The target is the bacterial addiction module toxin RelE: MSRWRIEFDDRAAKQFRRLGVVDQKRVRSFLDDRVLQSDDPRVLGKSLSGPMAGLWRYRVGDLRIVVRIEHDVLVVYVVAIDDRSRVYR

The starting binder is an antibody Fv: VH: EVQLVESGGGLVQPGGSLRLSCAASGFTFSDYSMHWVRQAPGKGLEWVAYISTDGSSTSYADSVKGRFTISADTSKNTAYLQMNSLRAEDTAVYYCARKHISYLFGKYALTFGRLDYWGQGTLVTVSS VL: DIQMTQSPSSLSASVGDRVTITCRASQSILNSLAWYQQKPGKAPKLLIYSADDLQSGVPSRFSGSRSGTDFTLTISSLQPEDFATYYCQQYISFPITFGQGTKVEIK

Backbone model:
């Protein structure tokens, strides 16, 4: 069984709260039903490169969830949530 | 009043062991993860170790892996650093520091990601 | 590991001066950066978190900013109690890393 936890950066939490209700539900369902249930949350996303090297991203509809995956401590650290055109900025 | 009080430092020979304590008061201990950060004389800050609020996760700097063990006893509001196989380069003031954890919807931690309170430190000197 | 490079390593300034200290991350850390003040013989004190958020109880003359991987701590009008060493710290990933420090001395 996965023992992964999810933590939110303060800015990512603000970004989450600005989402519409439908998008909030989609993000929560993905985090609860996919990420927290996964033995390895890396398989659910893609690693980023260039200036964003060391981070990962998930897709939830038109949204992107940018995370740091800390395997040694089993934490998915959410650092950004936004539309794909803005989230990498 | 928030307090973090480190103790257990002293002079030890290379290869020896010490156990540092960090006694906490004035806040809900289980709402914080605990860190150890050290500072060699005249040098900058180096992060050493982390323990999660429930004690289930730990992380260490490469320079101390396999030699140091962080732990916590929530019934005593105290974090510990067991230091084994000490080397001269471990000579430093050792600070404990806390990181606040809160939760979004009672489930996802809202980490502020900062060490918002530090103890005054305890000196460890490793010398022949 | 993410390296934090601070500049300058030291500076001399007079009371009332505007002081700027910079910190560069070796890769993107988004806004996951804190600034600490440390006076001789004392523990570090948190000043700024999330790159530009002021910690409670810290005077408003302190401010932070970010441009990409470059971060700046500014003291708008230096006070006698501000002579100290300042450290930046990234907290996006383990190992947590600090800049090497900037010592601010009285001219």
């Amino acid at each position: 069984m996965s023992r992964w936890r999810i933590e939110f950066d303060d800015r990512a939490a603000k970004q989450f709260r600005r989402l519409g209700v439908v998008d909030q539900k989609r993000v929560r369902s993905f985090l609860d039903d996919r990420v927290l249930q996964s033995d390895d949350p890396r398989v659910l996303g893609k690693s980023l490169s260039g200036p964003m090297a060391g981070l990962w991203r998930y897709r939830v509809g038109d949204l992107r969830i940018v995370v740091r995956i800390e395997h040694d401590v089993l934490v998915v650290y959410v650092v950004a949530i936004d539309d794909r055109s803005r989230v990498y900025r | 009043e928030v307090q973090l009080v480190e103790s257990g430092g002293g002079l030890v020979q290379p290869g020896g062991s010490l156990r540092l304590s960090c006694a906490a008061s004035g806040f809900t201990f289980s709402d914080y993860s605990m860190h150890w950060v050290r500072q060699a004389p005249g040098k900058g800050l180096e992060w050493v170790a982390y323990i999660s609020t429930d004690g289930s996760s730990t992380s260490y700097a490469d320079s101390v892996k396999g030699r140091f063990t962080i732990s916590a006893d929530t019934s005593k509001n105290t974090a510990y650093l067991q230091m084994n196989s000490l080397r001269a380069e471990d000579t430093a003031v050792y600070y404990c520091a806390r990181k606040h954890i809160s939760y979004l919807f009672g489930k996802y931690a809202l980490t502020f990601g900062r060490l918002d309170y530090w103890g005054q430190g305890t000196l460890v000197t490793v010398s022949s | 590991d993410i390296q934090m490079t601070q500049s300058p390593s030291s500076l001399s300034a007079s009371v009332g001066d505007r002081v700027t200290i910079t910190c560069r991350a070796s890769q993107s850390i988004l806004n996951s950066l804190a600034w600490y003040q440390q006076k001789p013989g004392k523990a570090p004190k948190l000043l700024i978190y999330s790159a530009d958020d002021l910690q409670s109880g810290v005077p408003s003359r302190f401010s932070g900013s970010r441009s990409g991987t470059d971060f700046t701590l500014t003291i708008s009008s230096l006070q006698p109690e501000d002579f100290a060493t300042y450290y930046c710290q990234q907290y996006i990933s383990f190992p947590i890393t600090f800049g090497q420090g900037t010592k601010v001395e009285i001219k």

The site spans strand residues such as E7, F8 and V79, helix residues such as R11 and F16, and loop residues such as M52 and V73. Antibody residues carry H: or L: for the heavy or light chain and are numbered sequentially along each; unprefixed residues belong to RelE. All structures and binding effects here are computed, and none has been tested by experiment. Each mutant is built on and compared with the incumbent, the best design so far.

What does L:L30F do in CDR-L1? Predicted binding is stronger, and the mutant becomes the incumbent. Leucine rests against M52, L55 and V79; phenylalanine keeps those partners and also reaches V66 and A80. The larger ring probably fills this hydrophobic patch more completely.

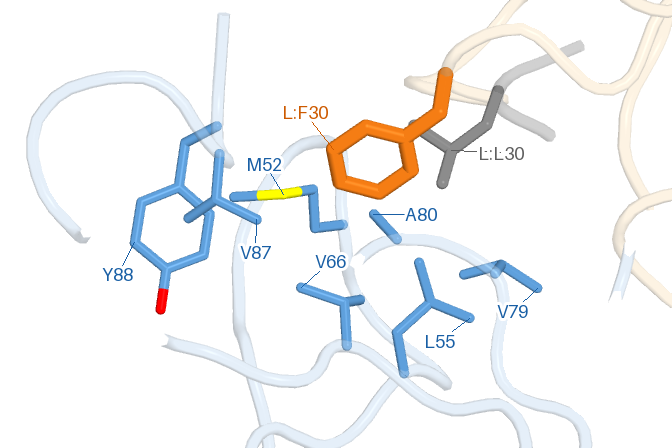
L:L30F beside M52, L55, V66, V79 and A80, with the old side chain gray, the new one orange and target residues blue. Dashes in these pictures mark polar contacts in a single prediction; the text follows the consensus of the predictions, so the two can differ.

How does L:S32N + L:I92D fare? Predicted affinity decreases sharply, and the pair is dropped. The serine had hydrogen-bonded to D9, and the CDR-L3 isoleucine lay against L55 and V79; the mutant cannot be placed reliably on RelE. A charge facing nonpolar residues may be costly, but the two substitutions cannot be judged separately.

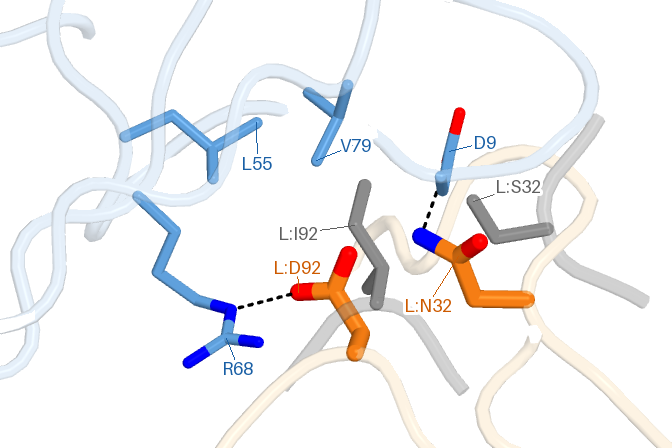
L:S32N + L:I92D near D9, L55, R68 and V79.

What happens with L:S50W in CDR-L2? The mutant is much less likely to bind, by the model, and is set aside. Tryptophan trades a backbone hydrogen bond with R11 for packing on D9, R11 and V79. Meanwhile L:S28 loses its backbone bond to P51, L:F30 leaves V66 and L:N31 leaves R11, suggesting that the bulky ring displaces CDR-L1.

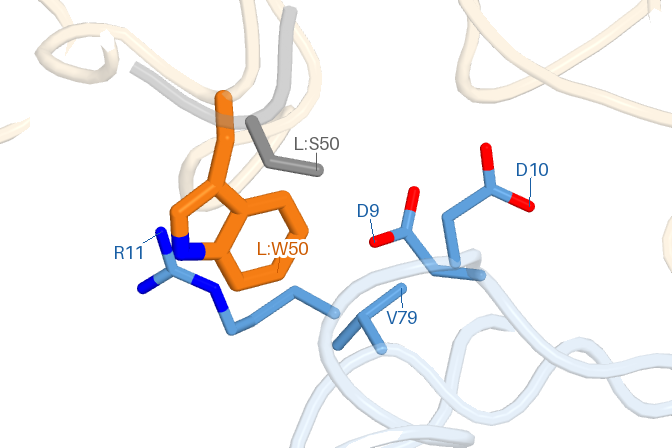
L:S50W with D9, D10, R11 and V79.

Does the framework substitution L:Y49F make a difference? Predicted binding is essentially unchanged, so the incumbent stays. Either ring only grazes D10, and the hydroxyl appears to contribute little.

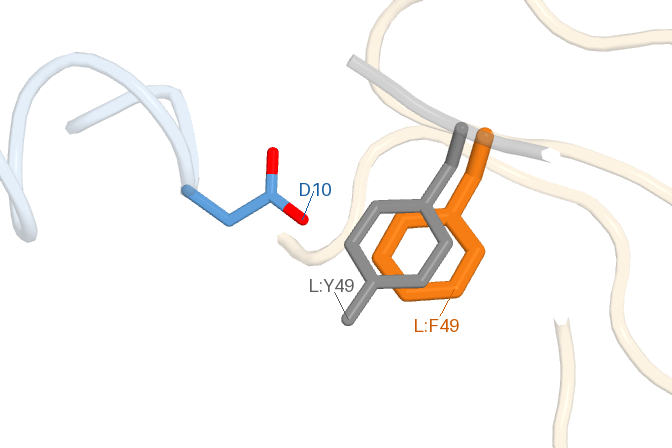
L:Y49F next to D10.

What about H:Y108N + L:I92K? Predicted binding is far weaker, with no dependable placement on the target, and neither substitution is kept. The CDR-H3 tyrosine had covered I6, F8 and L31 and hydrogen-bonded to D32. Losing that ring or putting a charge beside L55 and V79 could be responsible, as could both.

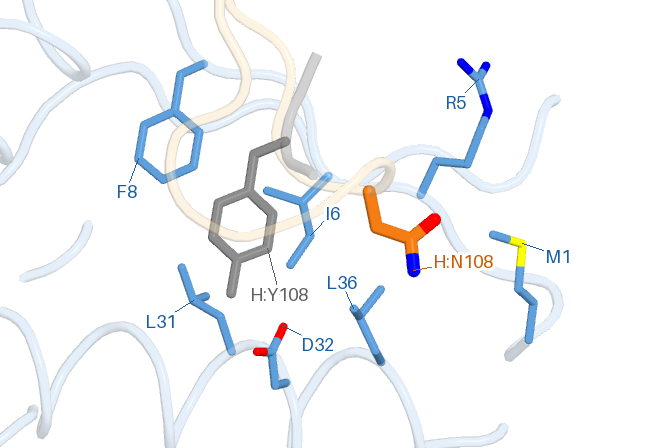
H:Y108N among I6, F8, L31 and D32.

How does CDR-H3 respond to H:T111L? Predicted affinity holds about level, and threonine remains. Leucine gives up a hydrogen bond to E7 while still touching it, reaches Y77, and makes backbone hydrogen bonds with F8 and D10. The gains and the loss may cancel.

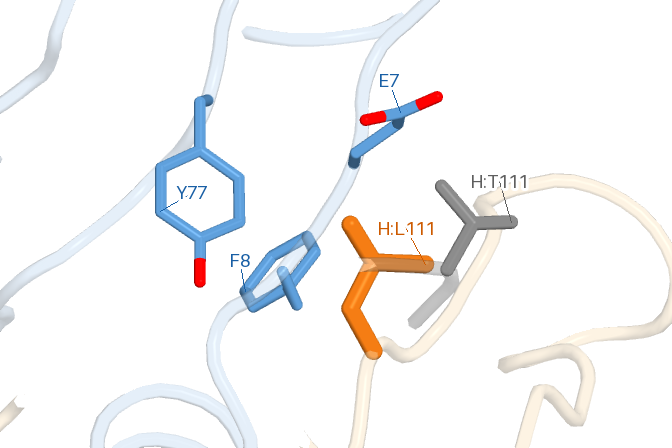
H:T111L beside E7, F8 and Y77.

What does L:S50R bring? Predicted affinity falls steeply, and the incumbent stands. Serine's backbone bond with R11 gives way to a complex too uncertain to interpret. Arginine would bring positive charge near R11 and K14, but since neutral tryptophan also fares badly, size may be the shared problem.

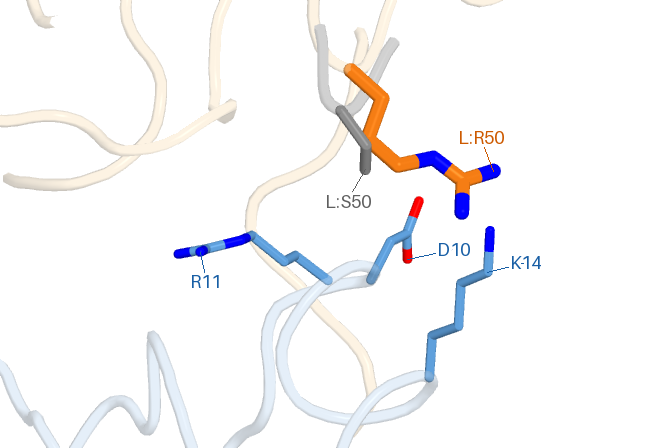
L:S50R near D10, R11 and K14.

And L:S93D in CDR-L3? Predicted binding is weaker, so it is not adopted. Serine simply touches R68, whereas aspartate forms a salt bridge with it but also sits close to the negative E70. That repulsion, along with the loss of the L:S28 bond to P51 and of packing on V66 and E7, plausibly outweighs the bridge.

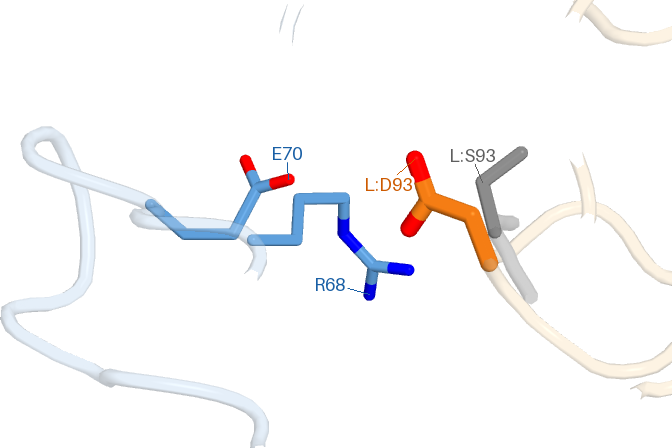
L:S93D with R68 and E70, the old binder overlaid on the new pose.

What follows from H:L104F in CDR-H3? The mutant is more likely to bind, by the model, and takes over as incumbent. Leucine contacts F8, A13, F16 and R17, while phenylalanine here contacts only F8. Elsewhere, H:Y108 and L:Q27 gain hydrogen bonds to the backbones of R28 and A53. An aromatic pairing may help, but the local contacts do not explain the gain.

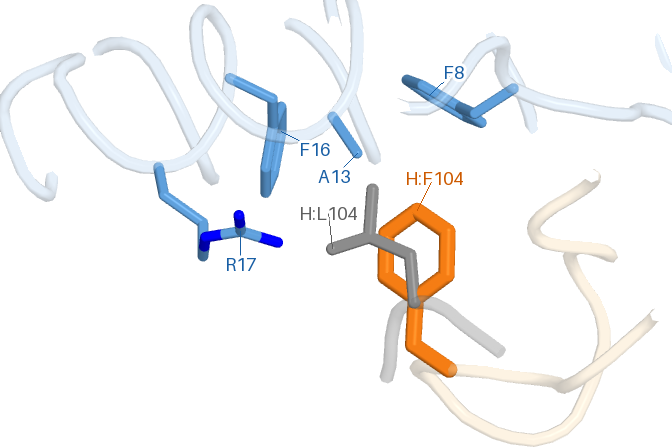
H:L104F facing F8, A13, F16 and R17.

How does the CDR-L1 pair L:Q27V + L:N31Y compare? Predicted affinity increases, and both substitutions are carried forward. Valine loses the hydrogen bond to the A53 backbone and merely brushes P51 and A53. Tyrosine lies against R11, as asparagine did; L:I92 gains Y77, and L:D53 loses a salt bridge to R11. An aromatic face suits arginine's flat charged group, though neither substitution can be credited alone.

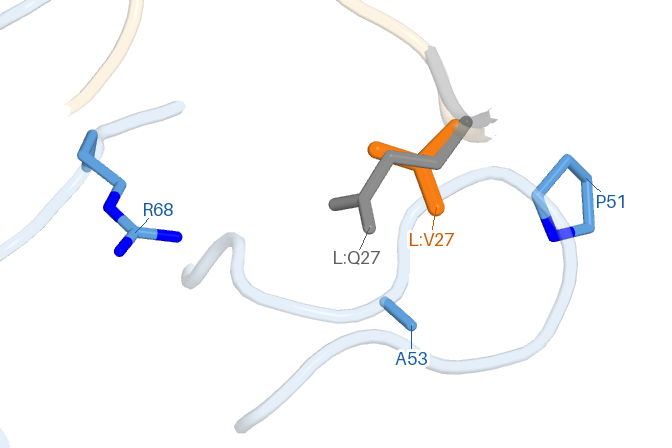
L:Q27V near P51, A53 and R68.

Does L:I92L change anything? The model finds binding about as likely as before, and isoleucine stays. Leucine keeps Y77 and V79 and adds L55 and R68, while the L:D53 salt bridge to R11 returns. Either hydrophobic shape seems to serve, and extra contacts need not mean an advantage.

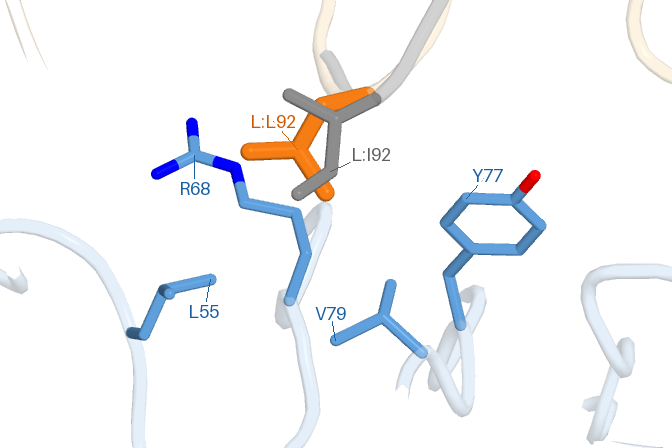
L:I92L against L55, R68, Y77 and V79.

What is the effect of L:S32V? Predicted binding hardly moves, leaving the incumbent in place. Valine exchanges the hydrogen bond to D9 for contact with V79, and L:S50 loses its backbone bond to R11. With both polar and nonpolar neighbors, this position apparently accepts either kind of small side chain.

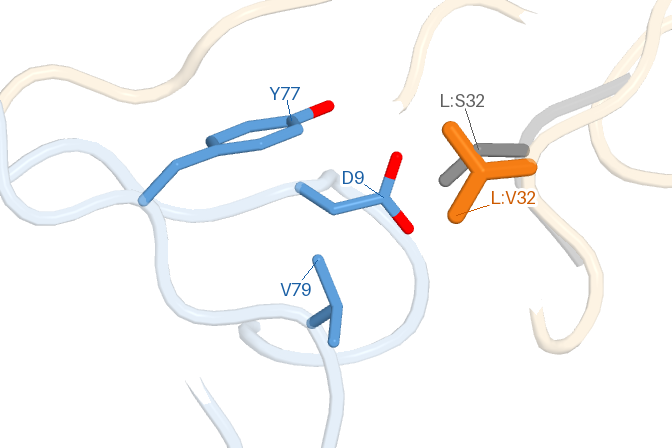
L:S32V with D9, Y77 and V79.

And when it is combined, as H:K107Y + L:S32V? Predicted affinity is again about the same, and the pair is not retained. In CDR-H3, tyrosine replaces lysine's salt bridge to D32 with a hydrogen bond and touches L36; valine again swaps D9 for V79. Since L:S32V alone is neutral, the salt bridge looks replaceable.

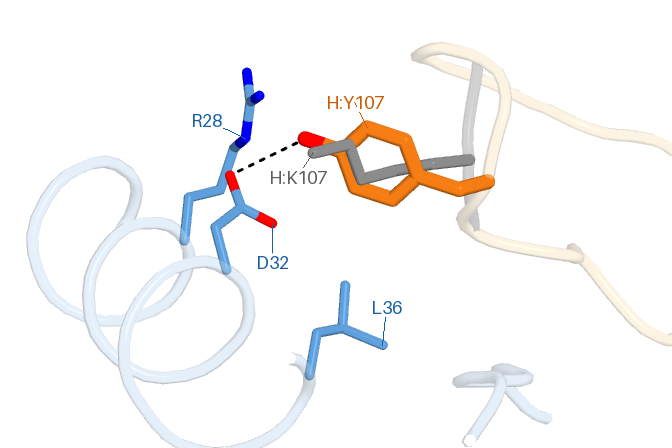
H:K107Y near R28, D32 and L36.

What does the reversion L:F30L show? Predicted binding is weaker, so phenylalanine stays. Leucine holds M52, L55 and V79 but lets go of V66 and A80. This mirrors the first mutant and supports the idea that the ring's reach matters.

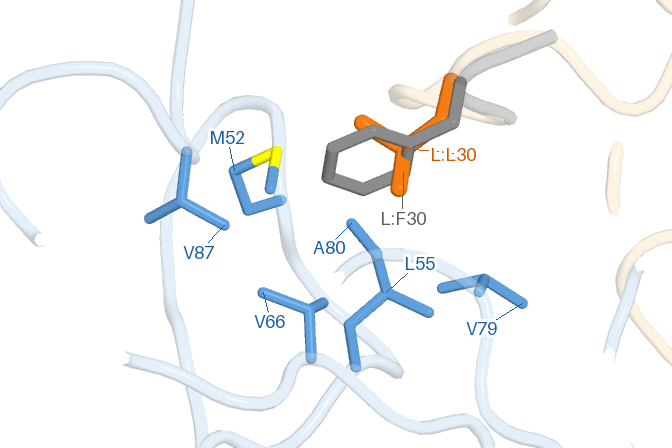
L:F30L beside M52, L55, V66, V79 and A80.

Where does H:S57L + H:Y108Q lead? Predicted binding is stronger, making this the incumbent. In CDR-H2, leucine meets V73 as serine did, with more nonpolar surface. Glutamine gives up tyrosine's packing on I6, F8 and L31 and its bond to D32, and hydrogen-bonds to the I6 backbone. CDR-H3 appears to resettle: H:F105 gains F8, and H:T111 and H:F112 form backbone bonds with E7, while H:K107 loses its packing on D32 and H:A109 leaves I6 and E7. The credit cannot be divided, but the tyrosine is evidently not indispensable.

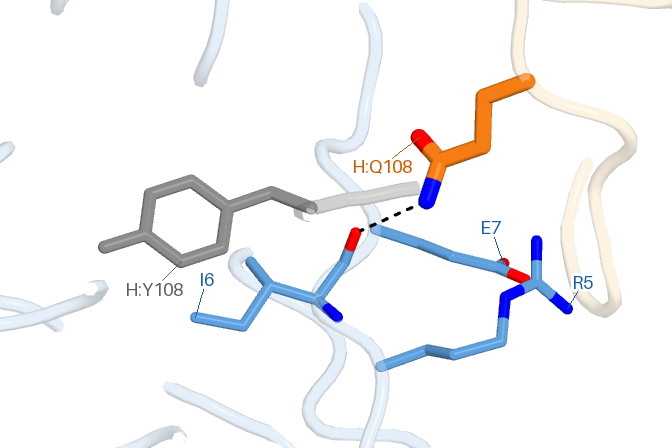
H:Y108Q with R5, I6 and E7, the old binder overlaid on the new pose.

How does H:A109L + H:F112Y turn out? The model rates this CDR-H3 mutant far less likely to bind, and it is discarded. Leucine touches F8 but loses alanine's backbone bond with R5. Tyrosine keeps Y77 and gains F8, but abandons E70, V75 and the backbone bond with E7. H:T111 loses its backbone bond with E7 too, despite a new salt bridge from H:K99 to that residue. Together, the larger side chains probably disturb the loop's fit along the strand.

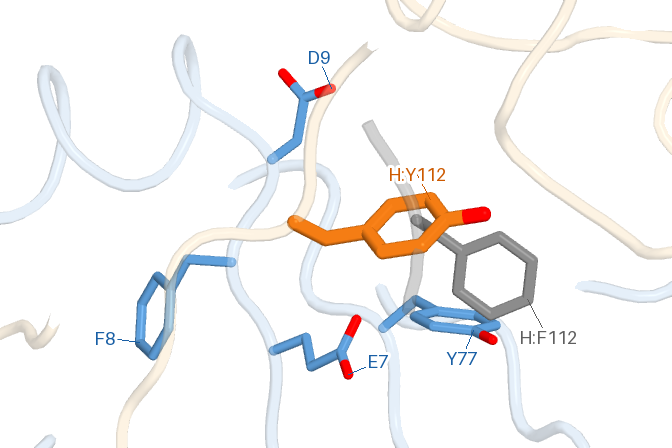
H:F112Y near E7, F8, D9 and Y77, the old binder overlaid on the new pose.

What comes of L:S50N + L:Y91L? Predicted affinity decreases, and the incumbent is kept. Both original residues only skim the target. Asparagine gains a hydrogen bond to D10, and the CDR-L3 leucine still grazes Y77 but no longer D9. L:S93 gains a bond to R68, while H:F112 loses V75 and its backbone bond with E7. The harm may be indirect and could stem from either substitution.

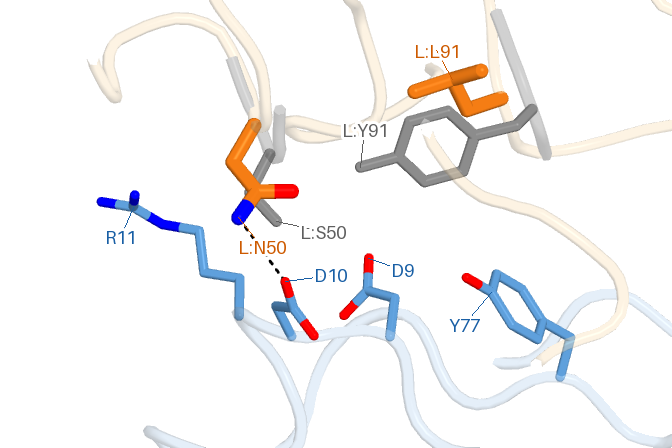
L:S50N + L:Y91L with D9, D10, R11 and Y77.

The best design carries H:S57L + H:L104F + H:Y108Q + L:Q27V + L:L30F + L:N31Y. Its interface is confidently modeled, and its predicted binding is far stronger than at the start.

Its sequence is: VH: EVQLVESGGGLVQPGGSLRLSCAASGFTFSDYSMHWVRQAPGKGLEWVAYISTDGSLTSYADSVKGRFTISADTSKNTAYLQMNSLRAEDTAVYYCARKHISYFFGKQALTFGRLDYWGQGTLVTVSS VL: DIQMTQSPSSLSASVGDRVTITCRASVSIFYSLAWYQQKPGKAPKLLIYSADDLQSGVPSRFSGSRSGTDFTLTISSLQPEDFATYYCQQYISFPITFGQGTKVEIK

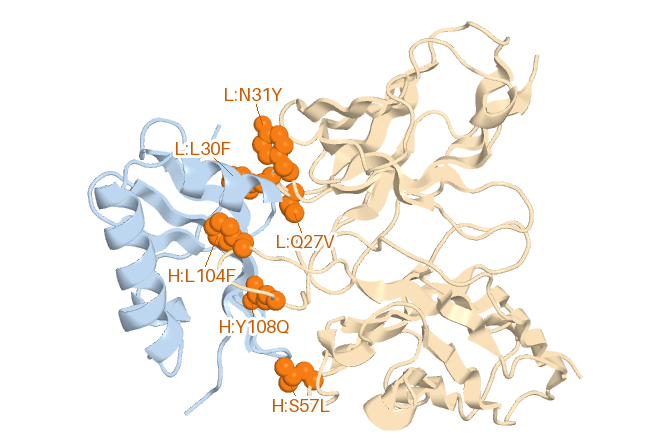
The final complex, with RelE pale blue, the antibody pale orange and side chains that differ from the start as orange spheres.

What, then, does RelE want? The predictions favor phenylalanine at L:30, covering M52, L55, V66, V79 and A80, with isoleucine or leucine at L:92 against Y77 and V79. They also favor phenylalanine at H:104, which in the final model meets F8, A13, F16 and R17, alongside H:F105. H:Q108, H:A109, H:T111 and H:F112 hydrogen-bond along the strand from R5 to E7, with the H:F112 ring on E70, V75 and Y77. H:L57 on V73 and L:Y31 on R11 fit well, though each was favored only as part of a pair. Salt bridges from H:R114, L:D52 and L:D53 to D10, R11 and K14 complete the modeled interface.

The predictions leave some freedom at L:32, L:49, H:107 and H:111, but favor a small serine at L:50. They argue against bulk there and against an acid at L:93, near E70. On the less certain evidence of paired substitutions, they also discourage charge at L:92 and enlarging H:A109 and H:F112 together.